User: The target is a hemerythrin-like domain-containing protein from Rhodospirillales.

Target sequence: MTTPEPKSEAGLAIGAAEIDREHTLQLDLLDRFATQLGAGADQETLAATLDQLVDFTKMHFASEEALMRLYGYERFAAHVAQHEETVERIDALRDACEAGAEDLTAETLAHLRHWLVEHIRYADRAFGRFLVGVRDAGGEGLLPPRFDT

Starting binder: GPPPPPPPPDDEADRINWLLSREFQIRLIGALLERAEAAGADPDLIRRVRAWYDFLKNQDPDEPPAYDVYRRMRRIFSELIRELLRDLDRRR

In silico complex, binder last:
């Protein structure tokens, strides 16, 4: 049985396969929401997709934070602060969607997408380099993410 | 209650990614439980996280639950992991 690989956006891989897959899924959910919004999907459809994005993002951030604690990542606090800001933005977007607010636009979504890509490109890649260093130093007995082969 | 909204269009890749995400959560929670027990974390919190861990492990990978259940699983994971991390921080 052939297992298809999820698509990943070029230049965003951090070298930790599970985390890279979650980044792909997160951006895919945001892109699905943007497509639905631009196609004039009804409120129920938009709210459902945005709930999925919120829940997935919070789960993804919890996974990263747990890994950072397990490995003693020194930049943990700064990274969590970015996660908290992102959650605030996504929660506000969900609230705006539920209220039918005017500021739910393609431009708002593009700004959020840019924010997420910048977080992945810089903050998560720094964590990825840290994880590679832990692996190369013989970090056996811990839970490493699967690295790309 | 009302039925959950339908998931995105079916795609074998999406289903495989969900199954692999479950595997990742199981490994991560297992490692965290070992650390929490060693650090003497709140026994009630450990019991709740372990019940969740056991729930994830006991799911049949060939019969995944309804999509609404997956959303609840993500919320429970996020809440429990954050509570456990906060408890461990208080014990440092």
């Amino acid at each position: 049985m052939t297992t298809p690989e999820p698509k990943s956006e070029a230049g965003l891989a951090i070298g930790a396969a599970e985390i890279d897959r979650e980044h792909t899924l997160q951006l895919d959910l945001l892109d699905r929401f943007a497509t639905q919004l631009g196609a004039g999907a009804d409120q129920e459809t938009l709210a459902a997709t945005l709930d999925q994005l919120v829940d997935f993002t919070k789960m993804h951030f919890a996974s990263e934070e747990a890994l950072m604690r397990l490995y003693g990542y020194e930049r943990f606090a700064a990274h969590v602060a970015q996660h908290e800001e992102t959650v605030e933005r996504i929660d506000a977007l969900r609230d705006a969607c539920e209220a039918g607010a005017e500021d739910l636009t393609a431009e708002t979504l593009a700004h959020l997408r840019h924010w997420l890509v910048e977080h992945i490109r810089y903050a998560d890649r720094a964590f990825g380099r840290f994880l590679v260093g832990v692996r190369d130093a013989g970090g056996e007995g811990l839970l490493p993410p699967r690295f790309d082969t | 209650g009302p039925p959950p909204p339908p998931p995105p269009p079916d795609d074998e890749a999406d289903r495989i990614n969900w199954l692999l995400s479950r595997e990742f959560q199981i490994r991560l929670i297992g490692a965290l439980l070992e650390r929490a027990e060693a650090a003497g974390a709140d026994p009630d919190l450990i019991r709740r996280v372990r019940a969740w861990y056991d729930f994830l492990k006991n799911q049949d990978p060939d019969e995944p639950p309804a999509y609404d259940v997956y959303r609840r699983m993500r919320r429970i994971f996020s809440e429990l992991i954050r509570e456990l991390l906060r408890d461990l921080d208080r014990r440092r």

Reply: All the structures and outcomes here are model predictions, with no experimental testing behind them.

User: The first mutant combines D14F and F24L. The binder's Asp14 has no stable contact, while its Phe24 rests against the target's Glu18, Ile19, Glu22, Ser63 and Leu67. What happens?

Reply: Predicted binding is reduced. The binder shifts, with Leu24 keeping only the target's Ser63 and Phe14 grazing its Gln52. Leucine probably cannot span the patch the ring covers, though either mutation could contribute.

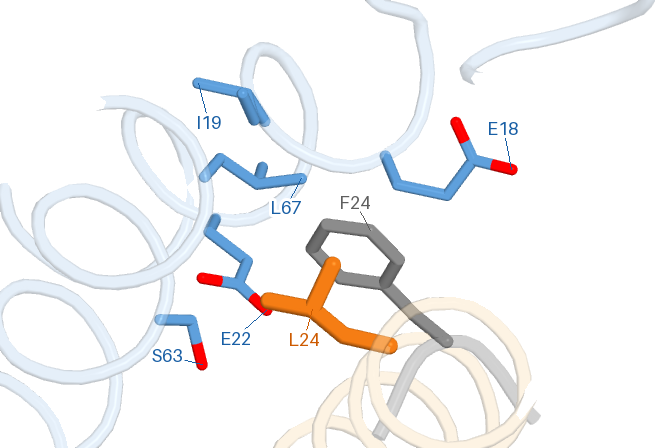
F24L beside the target's Glu18, Ile19, Glu22, Ser63 and Leu67, with the old side chain gray, the new one orange and target residues blue. The close-ups each come from a single predicted structure, whose polar contacts are dashed; a bond that most other predictions lack is treated as absent in the text.

User: What about D14T with I16P? The binder's Asp14 is free of the target, and Ile16 just brushes the target's Thr3.

Reply: This mutant is predicted to bind more weakly. Thr14 meets the target's Gln52, Pro16 has no lasting partner, and the binder repositions. Proline lacks a backbone NH and may disturb the first helix.

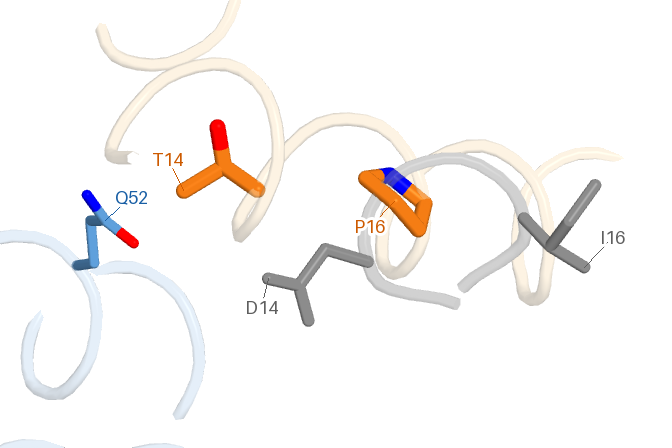
D14T and I16P with the target's Gln52, the old binder overlaid on the new pose.

User: And E12L with R27I? The binder's Glu12 makes no regular contact. Its Arg27 forms a salt bridge with the target's Glu18, touches Leu143 and hydrogen-bonds to the Pro144 backbone, close to the like-charged Arg146.

Reply: Predicted affinity falls. Neither new side chain engages the target, and the pose moves. Isoleucine offers neither arginine's charge nor its reach, which plausibly explains the loss.

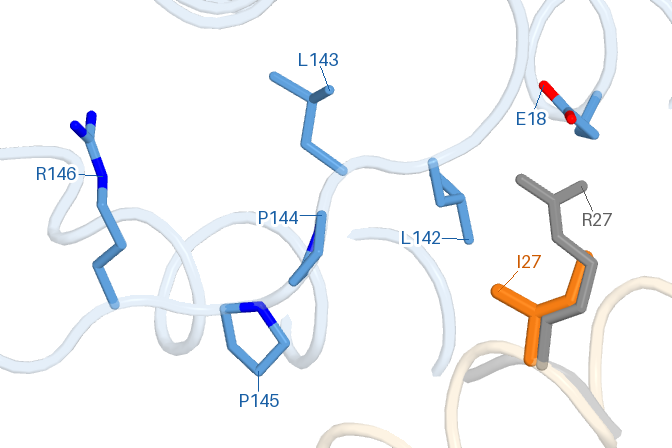
R27I near the target's Glu18 and its stretch from Leu142 to Arg146.

User: Next come L32Q and R82Y. The binder's Leu32 lies against the target's Leu70, and Arg82 pairs with the target's Glu65.

Reply: The combination is computed to be strongly unfavorable, and no reliable binding arrangement emerges. Making a hydrophobic contact polar and removing a salt bridge could each be costly.

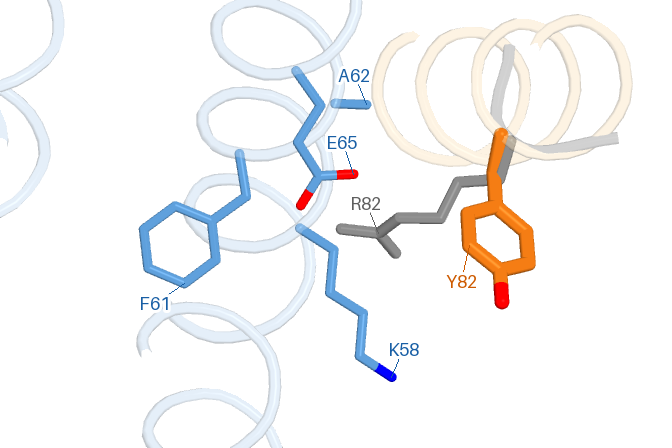
R82Y near the target's Lys58, Phe61, Ala62 and Glu65, overlaid on the earlier pose.

User: How do L28S and F77Q fare? Leu28 covers the target's Ser63, Ala66 and Leu67, and the binder's Phe77 covers the target's Met59, Ala62 and Ser63.

Reply: Predicted affinity falls sharply, leaving the binder's placement uncertain. Both mutations put polar groups against a largely nonpolar helix face, probably stripping away central hydrophobic packing.

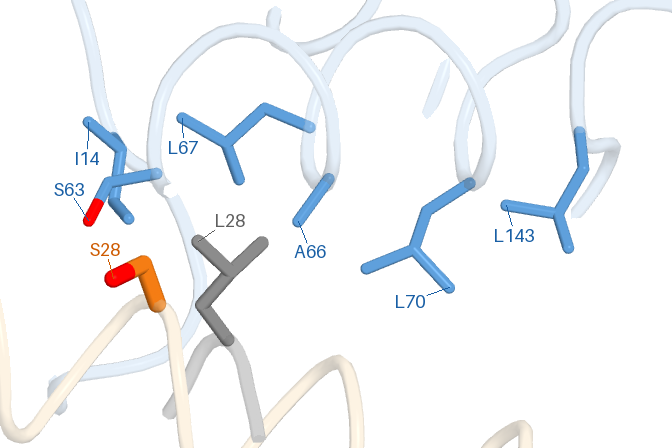
L28S with the target's Ser63, Ala66, Leu67 and Leu70.

User: Take I16R with L88M. Ile16 skims the target's Thr3, and the binder's Leu88 has no consistent partner.

Reply: Predicted binding is improved, so this becomes the current lead. Met88 lies along the target's Arg69, while the binder's Arg16 makes no persistent contact. Flexible methionine may reach the nonpolar part of the target's arginine better, though a solvent-friendly Arg16 could also help.

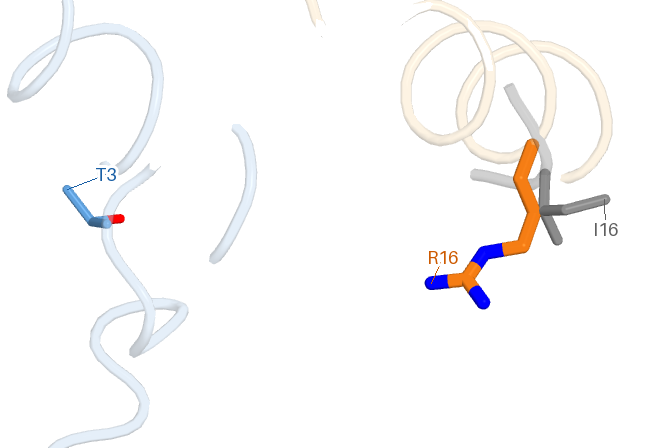
I16R with the target's Thr3.

User: On that lead, what about L28F and I81N? Leu28 sits on the target's Ser63, Ala66 and Leu67, and the binder's Ile81 on the target's Ala62.

Reply: The mutant is predicted to bind far more weakly, with no dependable pose. A ring may crowd binder position 28, and asparagine may suit the alanine surface poorly. Their effects cannot be separated.

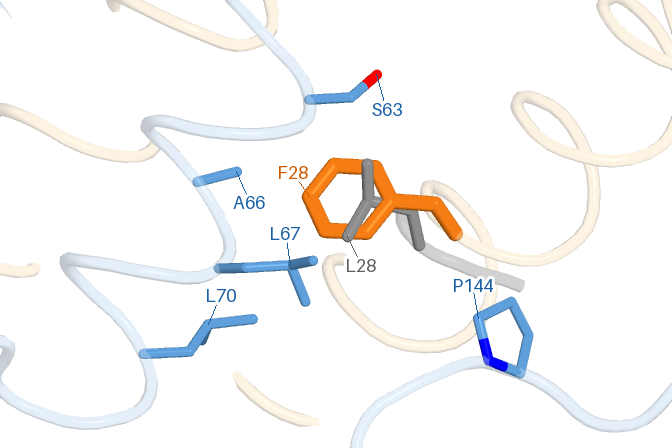
L28F with the target's Ser63, Ala66, Leu67, Leu70 and Pro144.

User: Now N17V and L20W. The binder's Asn17 and Leu20 touch the target's Leu25 and Arg21, respectively.

Reply: Predicted binding is reduced. Both keep their partners, with Val17 adding the target's Phe56 and Trp20 adding its Ala17 and Glu18. These extra contacts leave the decline unexplained.

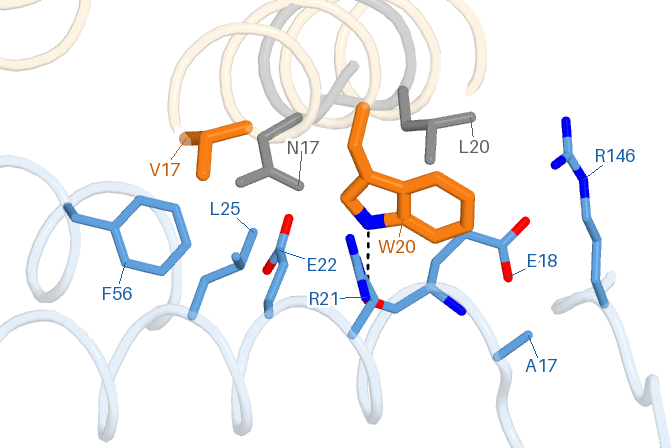
N17V and L20W with the target's Ala17, Glu18, Arg21, Leu25 and Phe56.

User: What do Y67F and R75G do? Tyr67 leans on the target's Gln52, and the binder's Arg75 lies against the target's Asp55, forming a salt bridge.

Reply: Together they are computed to be unfavorable. Phe67 still meets the target's Gln52, but Gly75 loses contact. The binder shifts, and its Phe24 leaves the target's Ile19 and Ser63. Glycine removes a charge pair and may loosen the third helix.

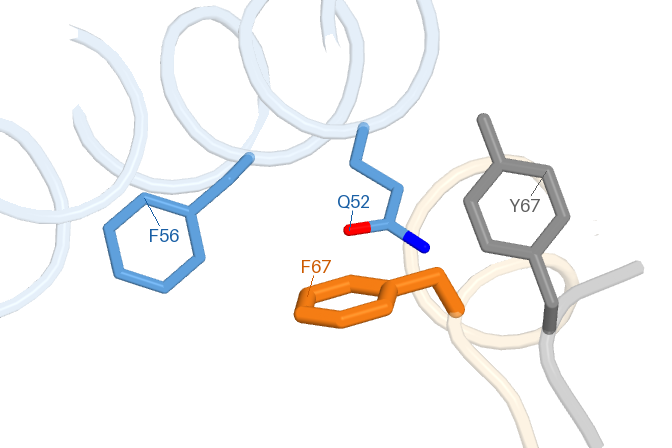
Y67F with the target's Gln52 and Phe56, the old binder overlaid on the new pose.

User: How about P3W with L20D? The binder's Pro3 sits in a loop with no fixed partner, and Leu20 touches the target's Arg21.

Reply: Predicted affinity falls. Trp3 finds no partner, and Asp20 touches the target's Arg21 without a salt bridge. The binder's Trp18 gains contacts, but its Phe24 loses some and its Arg27 parts from the target's Glu18. Those indirect losses may be responsible.

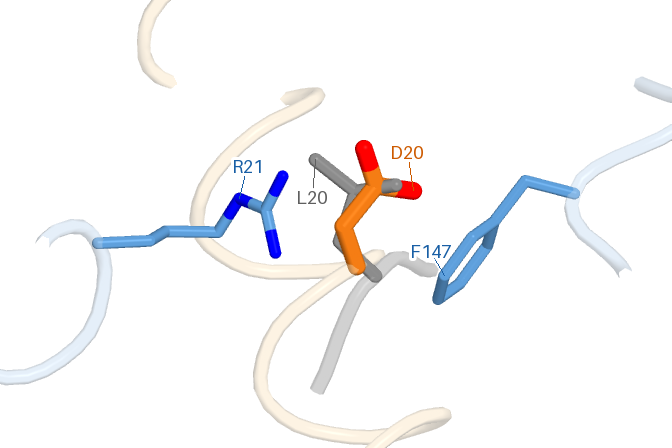
L20D with the target's Arg21 and Phe147.

User: Consider F24V and R92H. In the current lead, Phe24 contacts the target's Glu18, Ile19, Glu22 and Ser63, while the binder's terminal Arg92 is unengaged.

Reply: Predicted binding is greatly reduced, and no trustworthy pose is found. Valine is the likelier cause, since it is much smaller than phenylalanine and less comfortable in a helix.

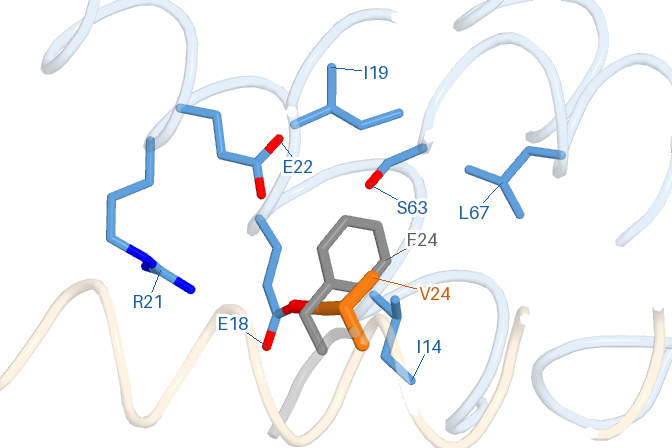
F24V with the target's Glu18, Ile19, Glu22, Ser63 and Leu67.

User: And L20V with R27Q? The binder's Leu20 meets the target's Arg21, and its Arg27 pairs with the target's Glu18.

Reply: This one is predicted to bind more weakly. Val20 keeps its partner, but Gln27 only grazes the target's Leu143, Pro144 and Arg146. As with isoleucine, the missing salt bridge suggests that positive charge matters here.

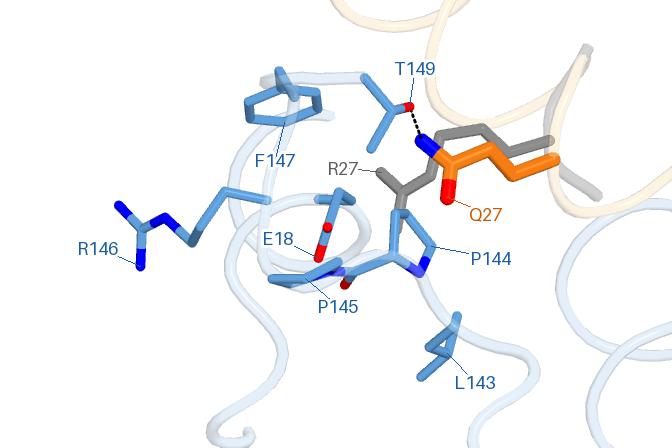
R27Q with the target's Glu18 and its Leu143 to Phe147 segment.

User: What about S78A and R92K? Ser78 touches the target's Lys58 and hydrogen-bonds to the backbone there and at Met59. The binder's Arg92 has no steady partner.

Reply: Predicted affinity rises, making this the current lead. Ala78 stays against the target's Lys58 without the hydrogen bonds, and Lys92 sits near the target's like-charged Arg69. The contacts do not account for the gain, but alanine may stabilize the helix while fitting a tight space.

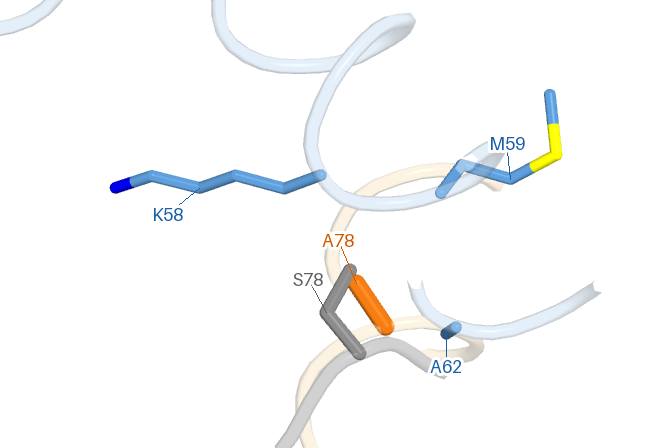
S78A with the target's Lys58, Met59 and Ala62.

User: Next are Y67E and I81V. The binder's Tyr67 rests on and hydrogen-bonds to the target's Gln52, and its Ile81 touches the target's Ala62.

Reply: The pair is computed to be favorable and joins the current lead. Glu67 preserves the hydrogen bond, Val81 stays on the target's Ala62, and the binder's Arg71 now also meets the target's Gln52. Smaller side chains may let the helix settle better, though neither mutation can be credited alone.

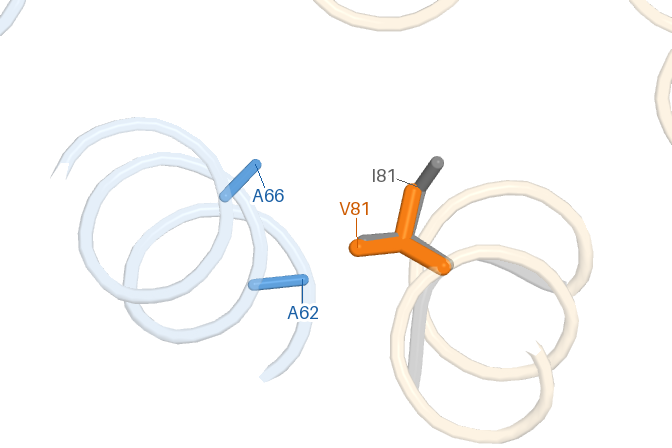
I81V with the target's Ala62 and Ala66.

User: What follows from D10A and E23D? Neither binder residue, Asp10 or Glu23, has a regular target contact.

Reply: Predicted binding is essentially unchanged, so the current lead stays. Ala10 remains free, and Asp23 forms a salt bridge with the target's Arg146, while the binder's Phe77 loses the target's Ser63. The changes may offset each other, or a peripheral charge pair may simply add little.

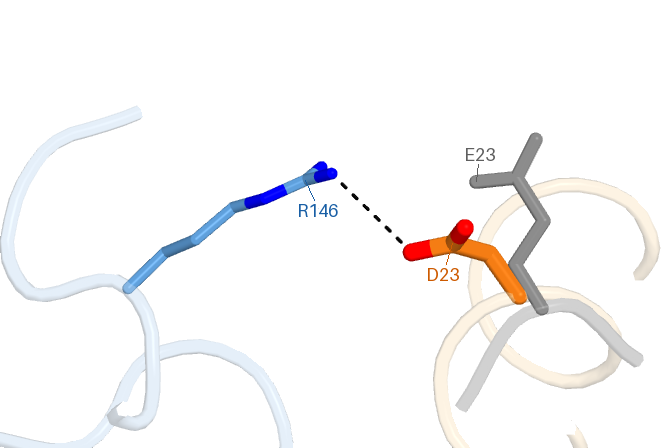
E23D with the target's Arg146.

User: How do L32I and R35Y compare? Leu32 touches the target's Ala66 and Leu70, and the binder's Arg35 hydrogen-bonds to the backbone of that Leu70.

Reply: Predicted affinity falls steeply. Ile32 keeps its partners, and Tyr35 meets the target's Leu70 and Leu142 without the hydrogen bond. The binder moves, and its Ala31, Arg75 and Phe77 each lose contacts. The missing bond or isoleucine's different branching may upset the alignment of the helices.

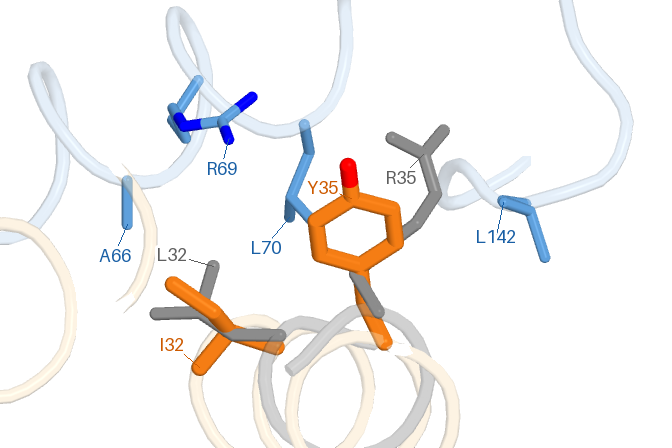
L32I and R35Y with the target's Ala66, Arg69, Leu70 and Leu142.

User: And F24Y with R71M? Phe24 spans the target's Glu18, Ile19, Glu22, Ser63 and Leu67. The binder's Arg71 touches the target's Asp51 and Gln52, and forms salt bridges with Asp51 and Asp55.

Reply: Predicted binding is reduced. Tyr24 loses the target's Ile19 and Leu67, while Met71 retains the packing but no salt bridges. A hydroxyl may fit the nonpolar patch poorly, and methionine cannot complement the aspartates.

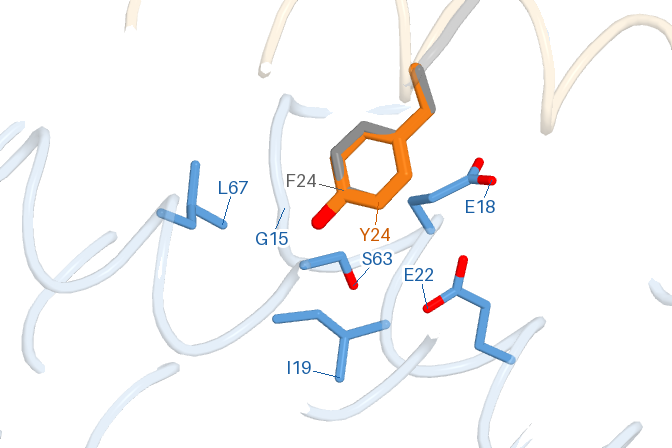
F24Y with the target's Glu18, Ile19, Glu22, Ser63 and Leu67, the old binder overlaid on the new pose.

User: What about Q25M and L32Y? The binder's Gln25 lightly touches the target's Met59, and its Leu32 rests on the target's Ala66 and Leu70.

Reply: This mutant is computed to be highly unfavorable, with no credible pose. Glutamine, isoleucine and tyrosine at binder position 32 all accompany large drops, suggesting that leucine's shape matters, although each comes with another mutation.

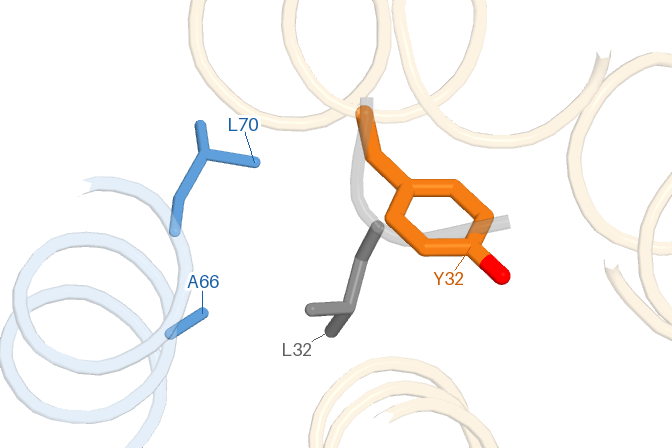
L32Y with the target's Ala66 and Leu70.

User: Which design is best overall?

Reply: The one carrying I16R, Y67E, S78A, I81V, L88M and R92K. It is predicted to bind far more tightly than the starting binder, with a confidently modelled interface.

Final binder: GPPPPPPPPDDEADRRNWLLSREFQIRLIGALLERAEAAGADPDLIRRVRAWYDFLKNQDPDEPPAEDVYRRMRRIFAELVRELLRDMDRRK

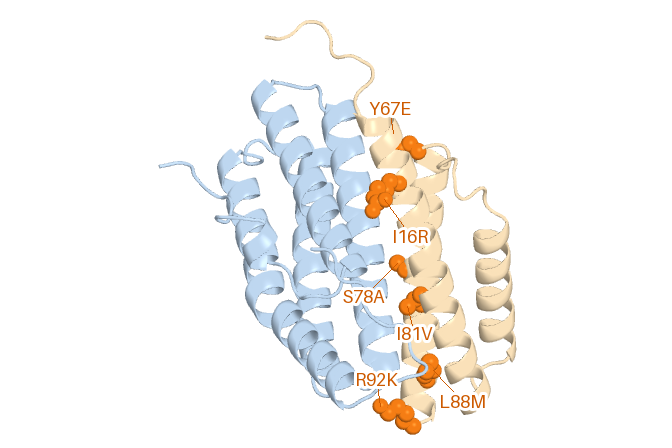
The final complex, with the target pale blue, the binder pale orange and side chains that differ from the start as orange spheres.

User: What does this target want from a binder?

Reply: The predictions favor a hydrophobic center, with the binder's Phe24, Leu28, Leu32 and Phe77 covering the target's Ile19 and the helix face from Met59 to Leu70. Small nonpolar residues suit binder positions 78 and 81, opposite the target's Lys58 and Ala62, and methionine suits position 88, beside the target's Arg69.

Around that center, they favor keeping the binder's arginines: Arg27 for the target's Glu18, Arg71 and Arg75 for its Asp51 and Asp55, Arg82 for its Glu65, and Arg35 for its Leu70 backbone. Binder position 67 can hydrogen-bond to the target's Gln52 without a ring.

Because the mutations come in pairs, each preference is an inference. Still, the predictions argue against resizing the large central side chains or making them polar, neutralizing those arginines, putting proline or glycine inside the helices, and adding bulk at the edges just to gain contacts.